A minibinder for a bacterial hydroxylase domain

The surface this binder covers is made largely of strands, with exposed backbone edges, a patch of leucines and phenylalanines, and charged loops nearby. It belongs to a bacterial aspartyl/asparaginyl/proline hydroxylase domain-containing protein.

Target sequence: MSFLSAFAEEQGGELSRAKLVSLPPGHRVYPHIDRGEYYALRNRYHLVLQAGAGSWLKTADETVHMQEGELWWFDNKSIHEAFNGTDTDRIHFIFDLKPGATND

Starting binder: MSKPLYRVRNVKALRKALLKILEQYSEPGDDEDEEEYDEGVRVITFPSAEDPELLEILENLVVDPVRR

Modelled complex:
């Protein structure tokens, strides 16, 4: 059983979309809320593939540096933004999980 | 609120494999996230996290829980 399948089972949920997102040096994701029913029903997780010390995620109440090699959760239904202030690419693998769907 | 959950033991190998896919596709996906990305951001969207190519790469993923 792959880690993602085991993680989904542990959370009682169903895997949905995945993404690879790369921010080159000095690039960003502008402040936004992930809107719509798809996101409202799902939790989004970030696996940090590469992140230099000047890259960050800002949410409504905190700014964090998600370290390379870490798997993170944050509330993407609240305003958030990201920035890569380093000289290397910021690369995240992102996947969405629909929780609580044991009868599907 | 945000929190780290796990740490991956083999991130360098994982990154290398996934970057091959990213270099194959360097355009934004069809979803609504595209508007918040600035011009230089590269995105690949997989309709399912169970994509066979992803599953092959992620099959050997080993993690430890973050304790602090």
């Amino acid at each position: 059983m792959s880690f993602l399948s085991a993680f989904a089972e542990e959370q009682g949920g169903e895997l949905s979309r995945a993404k690879l997102v790369s921010l080159p040096p000095g690039h960003r994701v502008y402040p936004h809320i992930d809107r719509g029913e798809y996101y409202a029903l799902r939790n989004r997780y970030h696996l940090v593939l590469q992140a230099g010390a000047g890259s960050w995620l800002k949410t409504a109440d905190e700014t964090v540096h998600m370290q390379e090699g870490e798997l993170w959760w944050f509330d993407n239904k609240s305003i958030h933004e990201a920035f890569n202030g380093t000289d290397t690419d910021r690369i995240h693998f992102i996947f969405d999980l629909k929780p609580g769907a044991t009868n599907d | 609120m945000s929190k780290p959950l796990y740490r991956v033991r083999n991130v360098k190998a994982l990154r290398k494999a996934l970057l091959k896919i990213l270099e194959q596709y360097s355009e934004p996906g069809d979803d609504e996230d595209e508007e918040e990305y600035d011009e230089g951001v590269r995105v690949i969207t997989f309709p399912s996290a169970e994509d066979p190519e992803l599953l092959e790469i992620l099959e050997n993923l080993v993690v430890d829980p973050v304790r602090r």

The 68-residue binder paired two strands with target strands, laid its helices over the hydrophobic patch, and ran an acidic loop past target R28 to H32. All structures and binding changes here were computed, not measured. Replacements always refer to the binder.

The first step was D33Y/S48Q. Binder D33 had no steady contact, and S48 grazed target S16, R17 and A18. The predicted effect on binding was detrimental. Neither new side chain found a partner, and binder F46 lost its packing on target L20, but the cause was unclear.

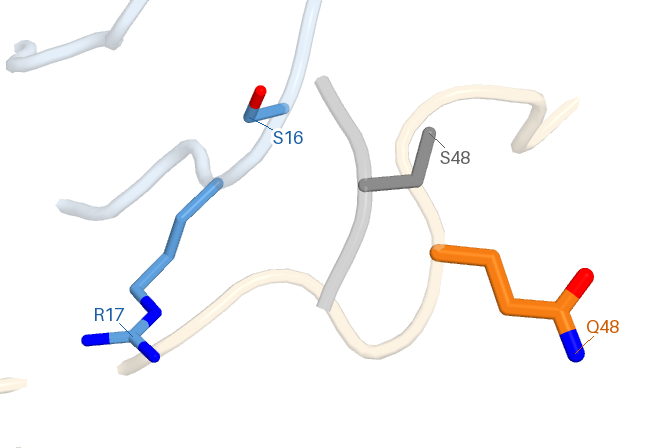
S48Q near target S16 and R17, with the old side chain gray, the new one orange and target residues blue. Dashes in these pictures mark polar contacts in a single prediction; some don't hold up in repeat predictions, and the text doesn't count them.

Next came L18F/E36P. Binder L18 packed on target L20, L49 and F93, while E36 lay on target V29 and H32, close to the like-charged D34. The pair was a predicted improvement and was carried forward. F18 kept the same partners, perhaps filling the patch better. P36 retained a backbone hydrogen bond to target Y30, added packing on it and removed a possible repulsion.

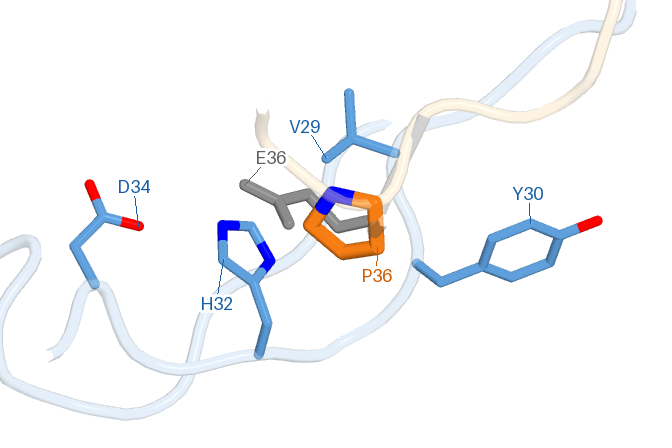
E36P with target V29, Y30, H32 and D34.

In E32K/P36T, binder E32 had only brushed target R17, and P36 rested on target V29, Y30 and H32. Modelled binding was on par with the best design so far. K32 made no steady contact, and T36 lost V29 but kept the backbone bond, which may have mattered more.

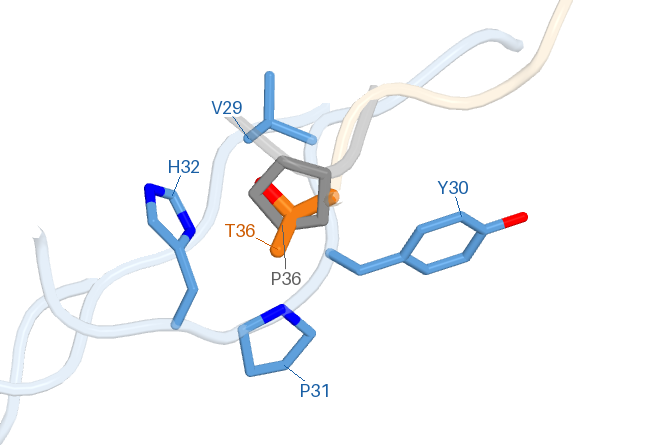
P36T beside target V29 to H32.

D33E/P36E changed that proline again, along with binder D33, which now hydrogen-bonded to target Y39 and formed a salt bridge with R44. The computed effect was neutral. E33 lost both contacts and E36 again approached target D34. Tolerance of this reversal hinted that F18 had supplied the earlier gain.

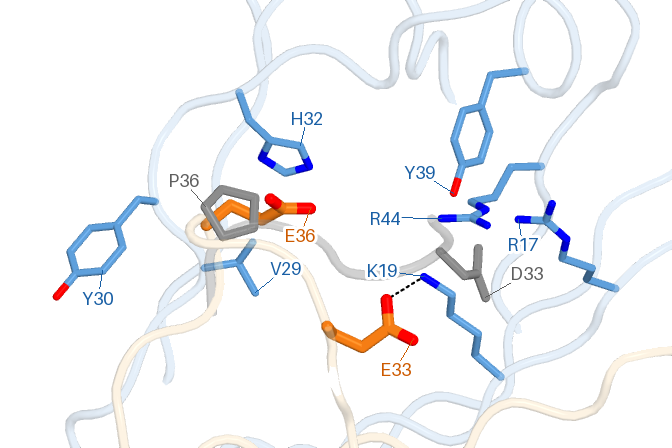
D33E and P36E with target R17, K19, V29, Y30, H32, Y39 and R44.

L14Q/A49M altered binder L14, packed on target L47 and L49, and binder A49, which touched target L15 and paired with the S16 backbone. The prediction was a wash. Q14 hardly reached its partners, while M49 lost the backbone bond but packed on target L4, L15 and F93, so losses and gains may have cancelled.

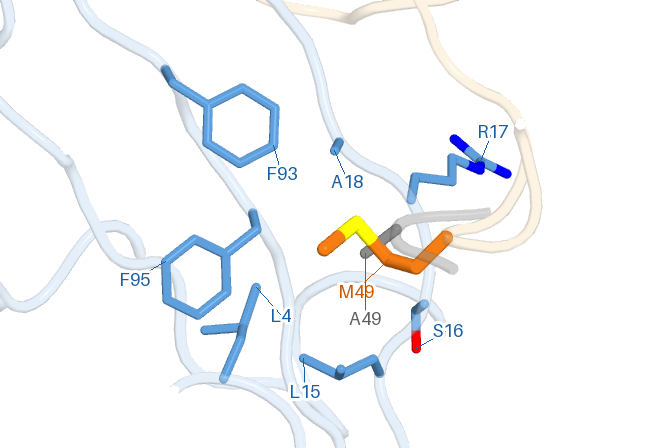
A49M among target L4, L15 to A18, F93 and F95.

E32I/P36V revisited the glutamate near target R17 and the proline on target V29, Y30 and H32. The binder was expected to hold about as tightly as before. I32 found no partner, and V36 preserved the Y30 backbone bond, again suggesting a permissive position.

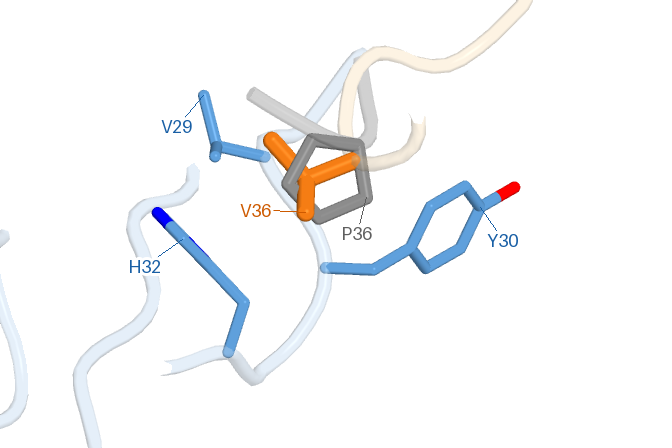
P36V against target V29, Y30 and H32.

Y6W/L58M followed. Binder Y6 packed on target F7 and L71 and hydrogen-bonded to E10, while L58 packed on target L4 and F93. The effect on predicted binding was unfavorable. Both new residues touched more of the target, but W6 lost the E10 bond, and binder K3 lost its backbone pairing with target W73. Extra bulk may have unsettled the strand.

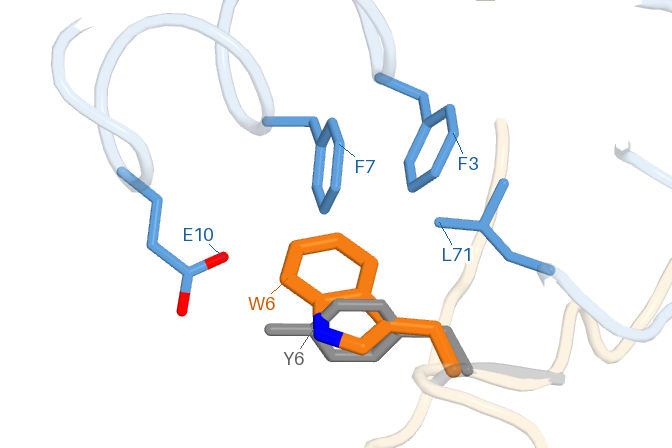
Y6W with target F3, F7, E10 and L71.

Y6I/F18L changed the same tyrosine and the phenylalanine lying on target L20, L49 and F93. The model indicated a large impairment. I6 could not hydrogen-bond to target E10, and L18 no longer reached F93. Losing both aromatic rings probably weakened two separate anchors, though their shares could not be separated.

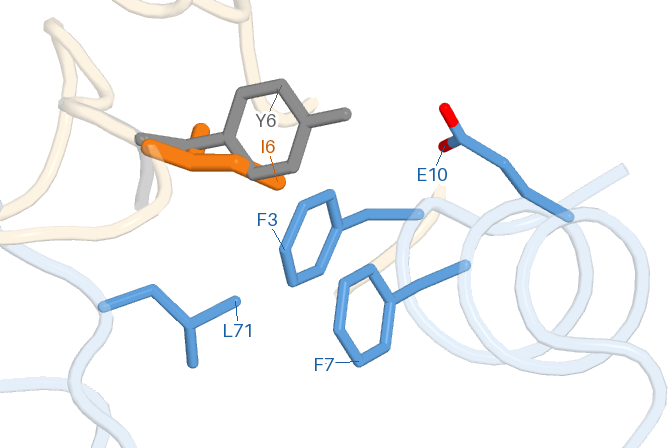
Y6I with target F3, F7, E10 and L71.

In R15K/I44L, binder R15 had formed a salt bridge with target E68, packed on L49 and Q50, and hydrogen-bonded to the L49 backbone. Binder I44 both paired with and packed on target L20. Predicted affinity stayed level. L44 kept only the backbone bond, while K15 lost its hydrogen bond but retained the packing and salt bridge, which apparently sufficed.

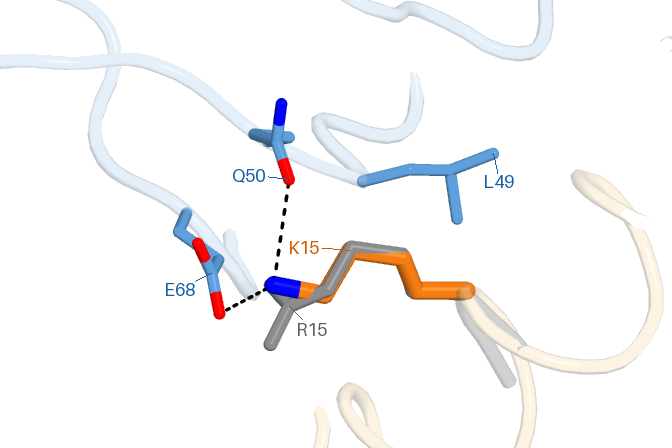
R15K near target L49, Q50 and E68.

T45V/L55F involved binder T45, which skimmed target A18 and K19, and L55, which packed on target S2. The modelled effect was neutral. Both new residues kept those contacts, so the added hydrophobicity seemed to find nothing further to bury.

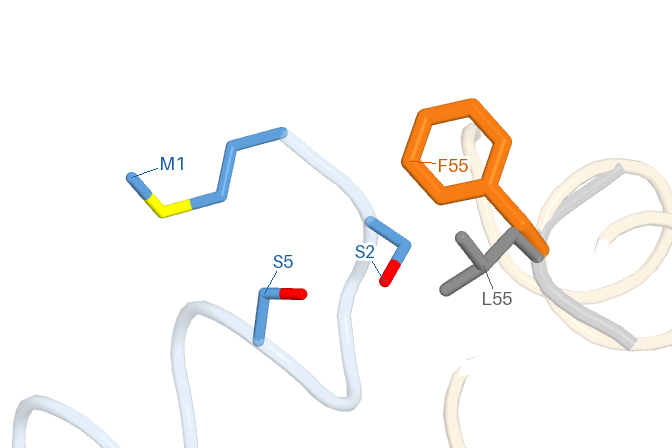
L55F beside target M1, S2 and S5.

Then came S2A/D38E. Binder S2 packed on target W72 and F74 and bonded to E62 through both side chain and backbone. Binder D38 lay against target H27, R28 and Y30, hydrogen-bonding to H27 and the R28 backbone. This was a predicted improvement and became the best design so far. A2 and E38 kept their packing and backbone interactions but lost side-chain bonds to target E62 and H27, respectively. Alanine may suit its aromatic neighbors better, though the contacts did not clearly explain the gain.

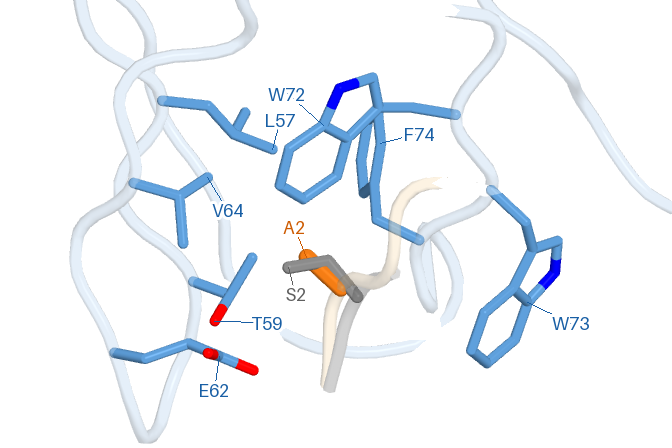
S2A among target L57, T59, E62, V64 and W72 to F74.

I21L/V41T changed binder I21, on target L20, and V41, on target L23 and H27. Computed binding remained comparable. L21 lost steady contact and T41 kept only L23, suggesting that the lost packing was peripheral.

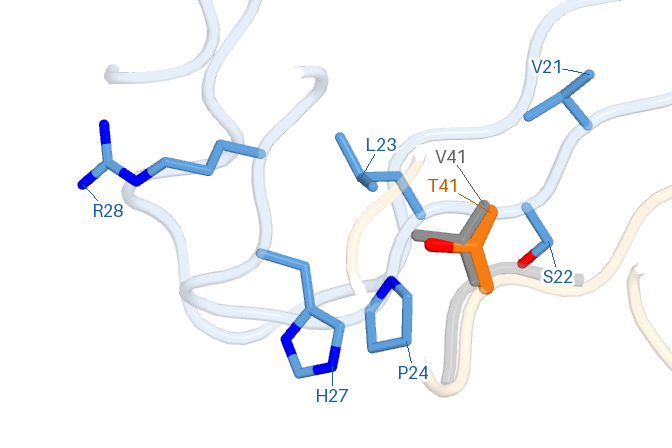
V41T near target V21 to P24, H27 and R28.

A2K/E34D replaced the alanine against target W72 and F74, and binder E34, which grazed target K19. The predicted effect was detrimental. D34 made no steady contact, K2 scarcely touched target E62 and W72, and binder M1 and K3 lost their backbone pairing with target D75 and W73. Lysine was plausibly too long for this site.

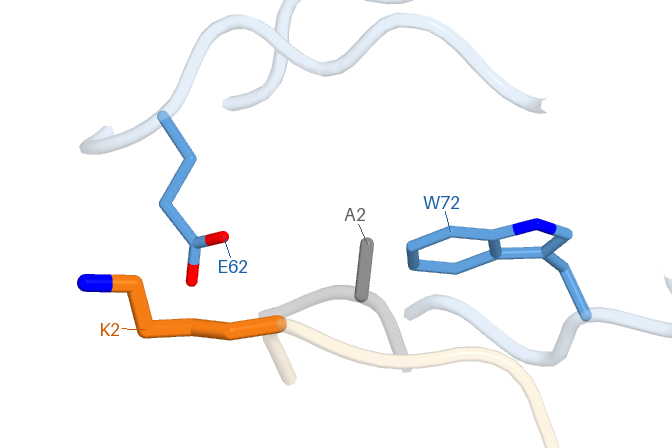
A2K near target E62 and W72, with the old binder laid onto the new pose.

In M1R/L55Q, binder M1 had packed on target W73 and made backbone bonds to D61 and D75, while L55 contacted target S2. The model called it a wash. R1 kept W73 and D75, and Q55 hydrogen-bonded to target S2 and S5, so both positions seemed to accept polar residues.

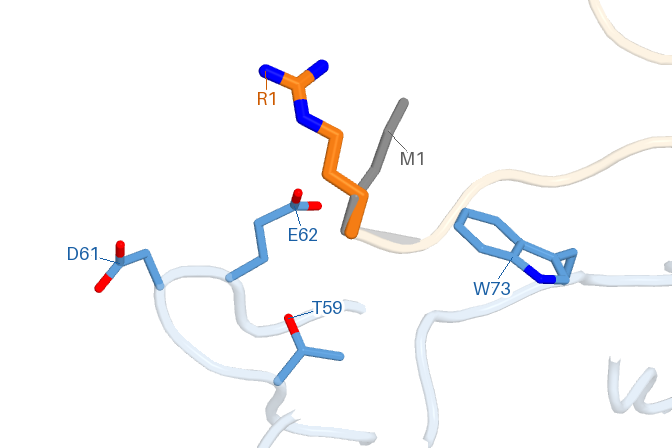
M1R with target T59, D61, E62 and W73.

P4D/R7Y altered binder P4, on target W72, and R7, salt-bridged to target E70. The binder was predicted to be looser than the best design so far. D4 put a negative charge near E70, while Y7 lost the bridge and packed on target G69. Both changes probably suited this acidic spot poorly.

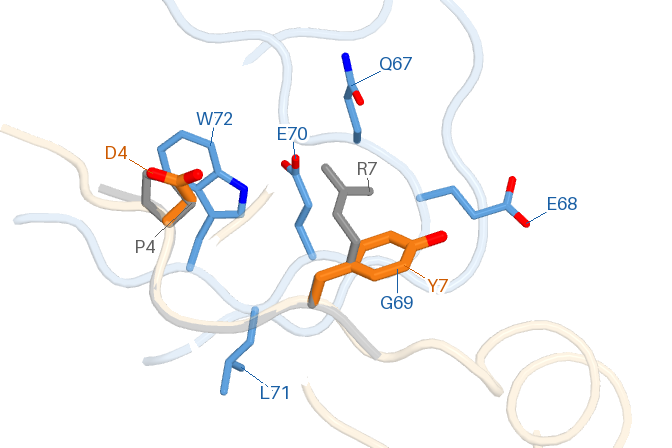
P4D and R7Y along target Q67 to W72.

P4I/R15A changed that proline on target W72 and the arginine bridging to target E68. The computed effect was unfavorable. I4 packed on target E70 and W72, but A15 retained only packing on L49. Since lysine had been tolerated, losing a long, positive side chain was a plausible cause, though I4 may have contributed.

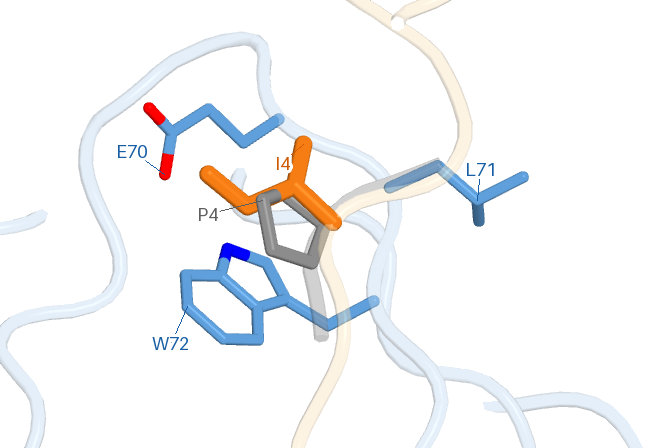
P4I beside target E70, L71 and W72.

P36E/L55R returned to the proline on target V29, Y30 and H32 and the leucine on target S2. The prediction was again a wash. E36 kept its backbone bond and R55 had no steady contact, consistent with neither side chain carrying much weight.

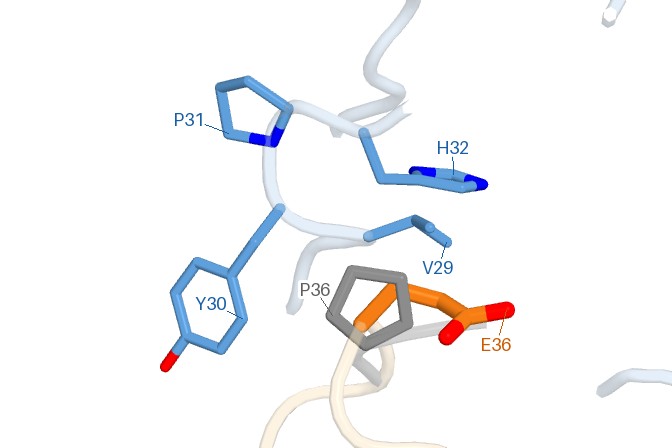
P36E beside target V29 to H32.

I44A/L61I changed binder I44, paired with and packed on target L20, and L61, on target F3. The binder was predicted to be tighter, and both replacements were kept. A44 retained only the backbone bond, and I61 still touched F3. Binder L55 and E59 gained packing on target L4 and M1, while binder L14 lost its contacts. The helices may have resettled, but neither replacement could be credited alone.

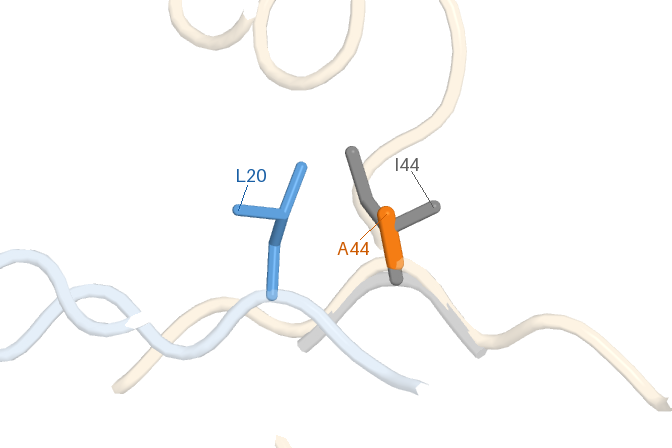
I44A next to target L20.

The best design overall combined S2A/L18F/E36P/D38E/I44A/L61I. It had a confidently modelled interface and was predicted to bind far better than the start.

Final binder: MAKPLYRVRNVKALRKAFLKILEQYSEPGDDEDEEPYEEGVRVATFPSAEDPELLEILENIVVDPVRR

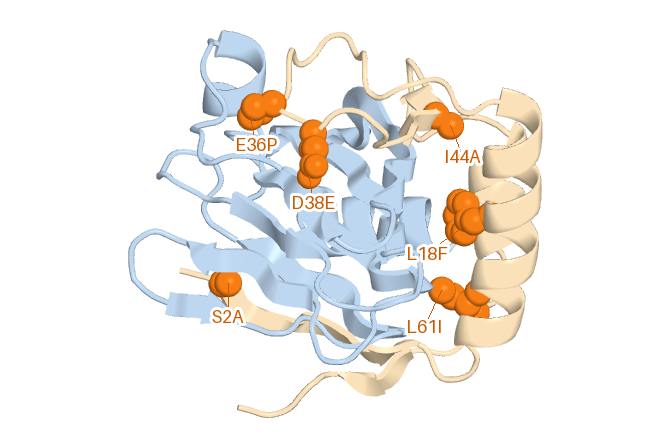
The final complex, with the target pale blue, the binder pale orange and side chains that differ from the start as orange spheres.

For this target, the predictions favor backbone pairing along G69 to D75 and A18 to S22, supported by a few well-fitted side chains. Because replacements came in pairs, individual preferences remain inferences. On the binder, they point to a small residue at position 2 against target W72 and F74, tyrosine at 6 between target F7, L71 and E10, and phenylalanine at 18 on target L20, L49 and F93. Positive residues at binder 7 and 15 complement target E70 and E68, and aliphatic residues at 58 and 61 cover target L4, F93 and F3. The favored design also had glutamate at 38 and alanine at 44, while positions 36 and 55 tolerated varied chemistry. The predictions argue against a long side chain at 2, replacing the tyrosine at 6, acid near target E70, and stripping away the binder's positive charges beside the target's acidic edge.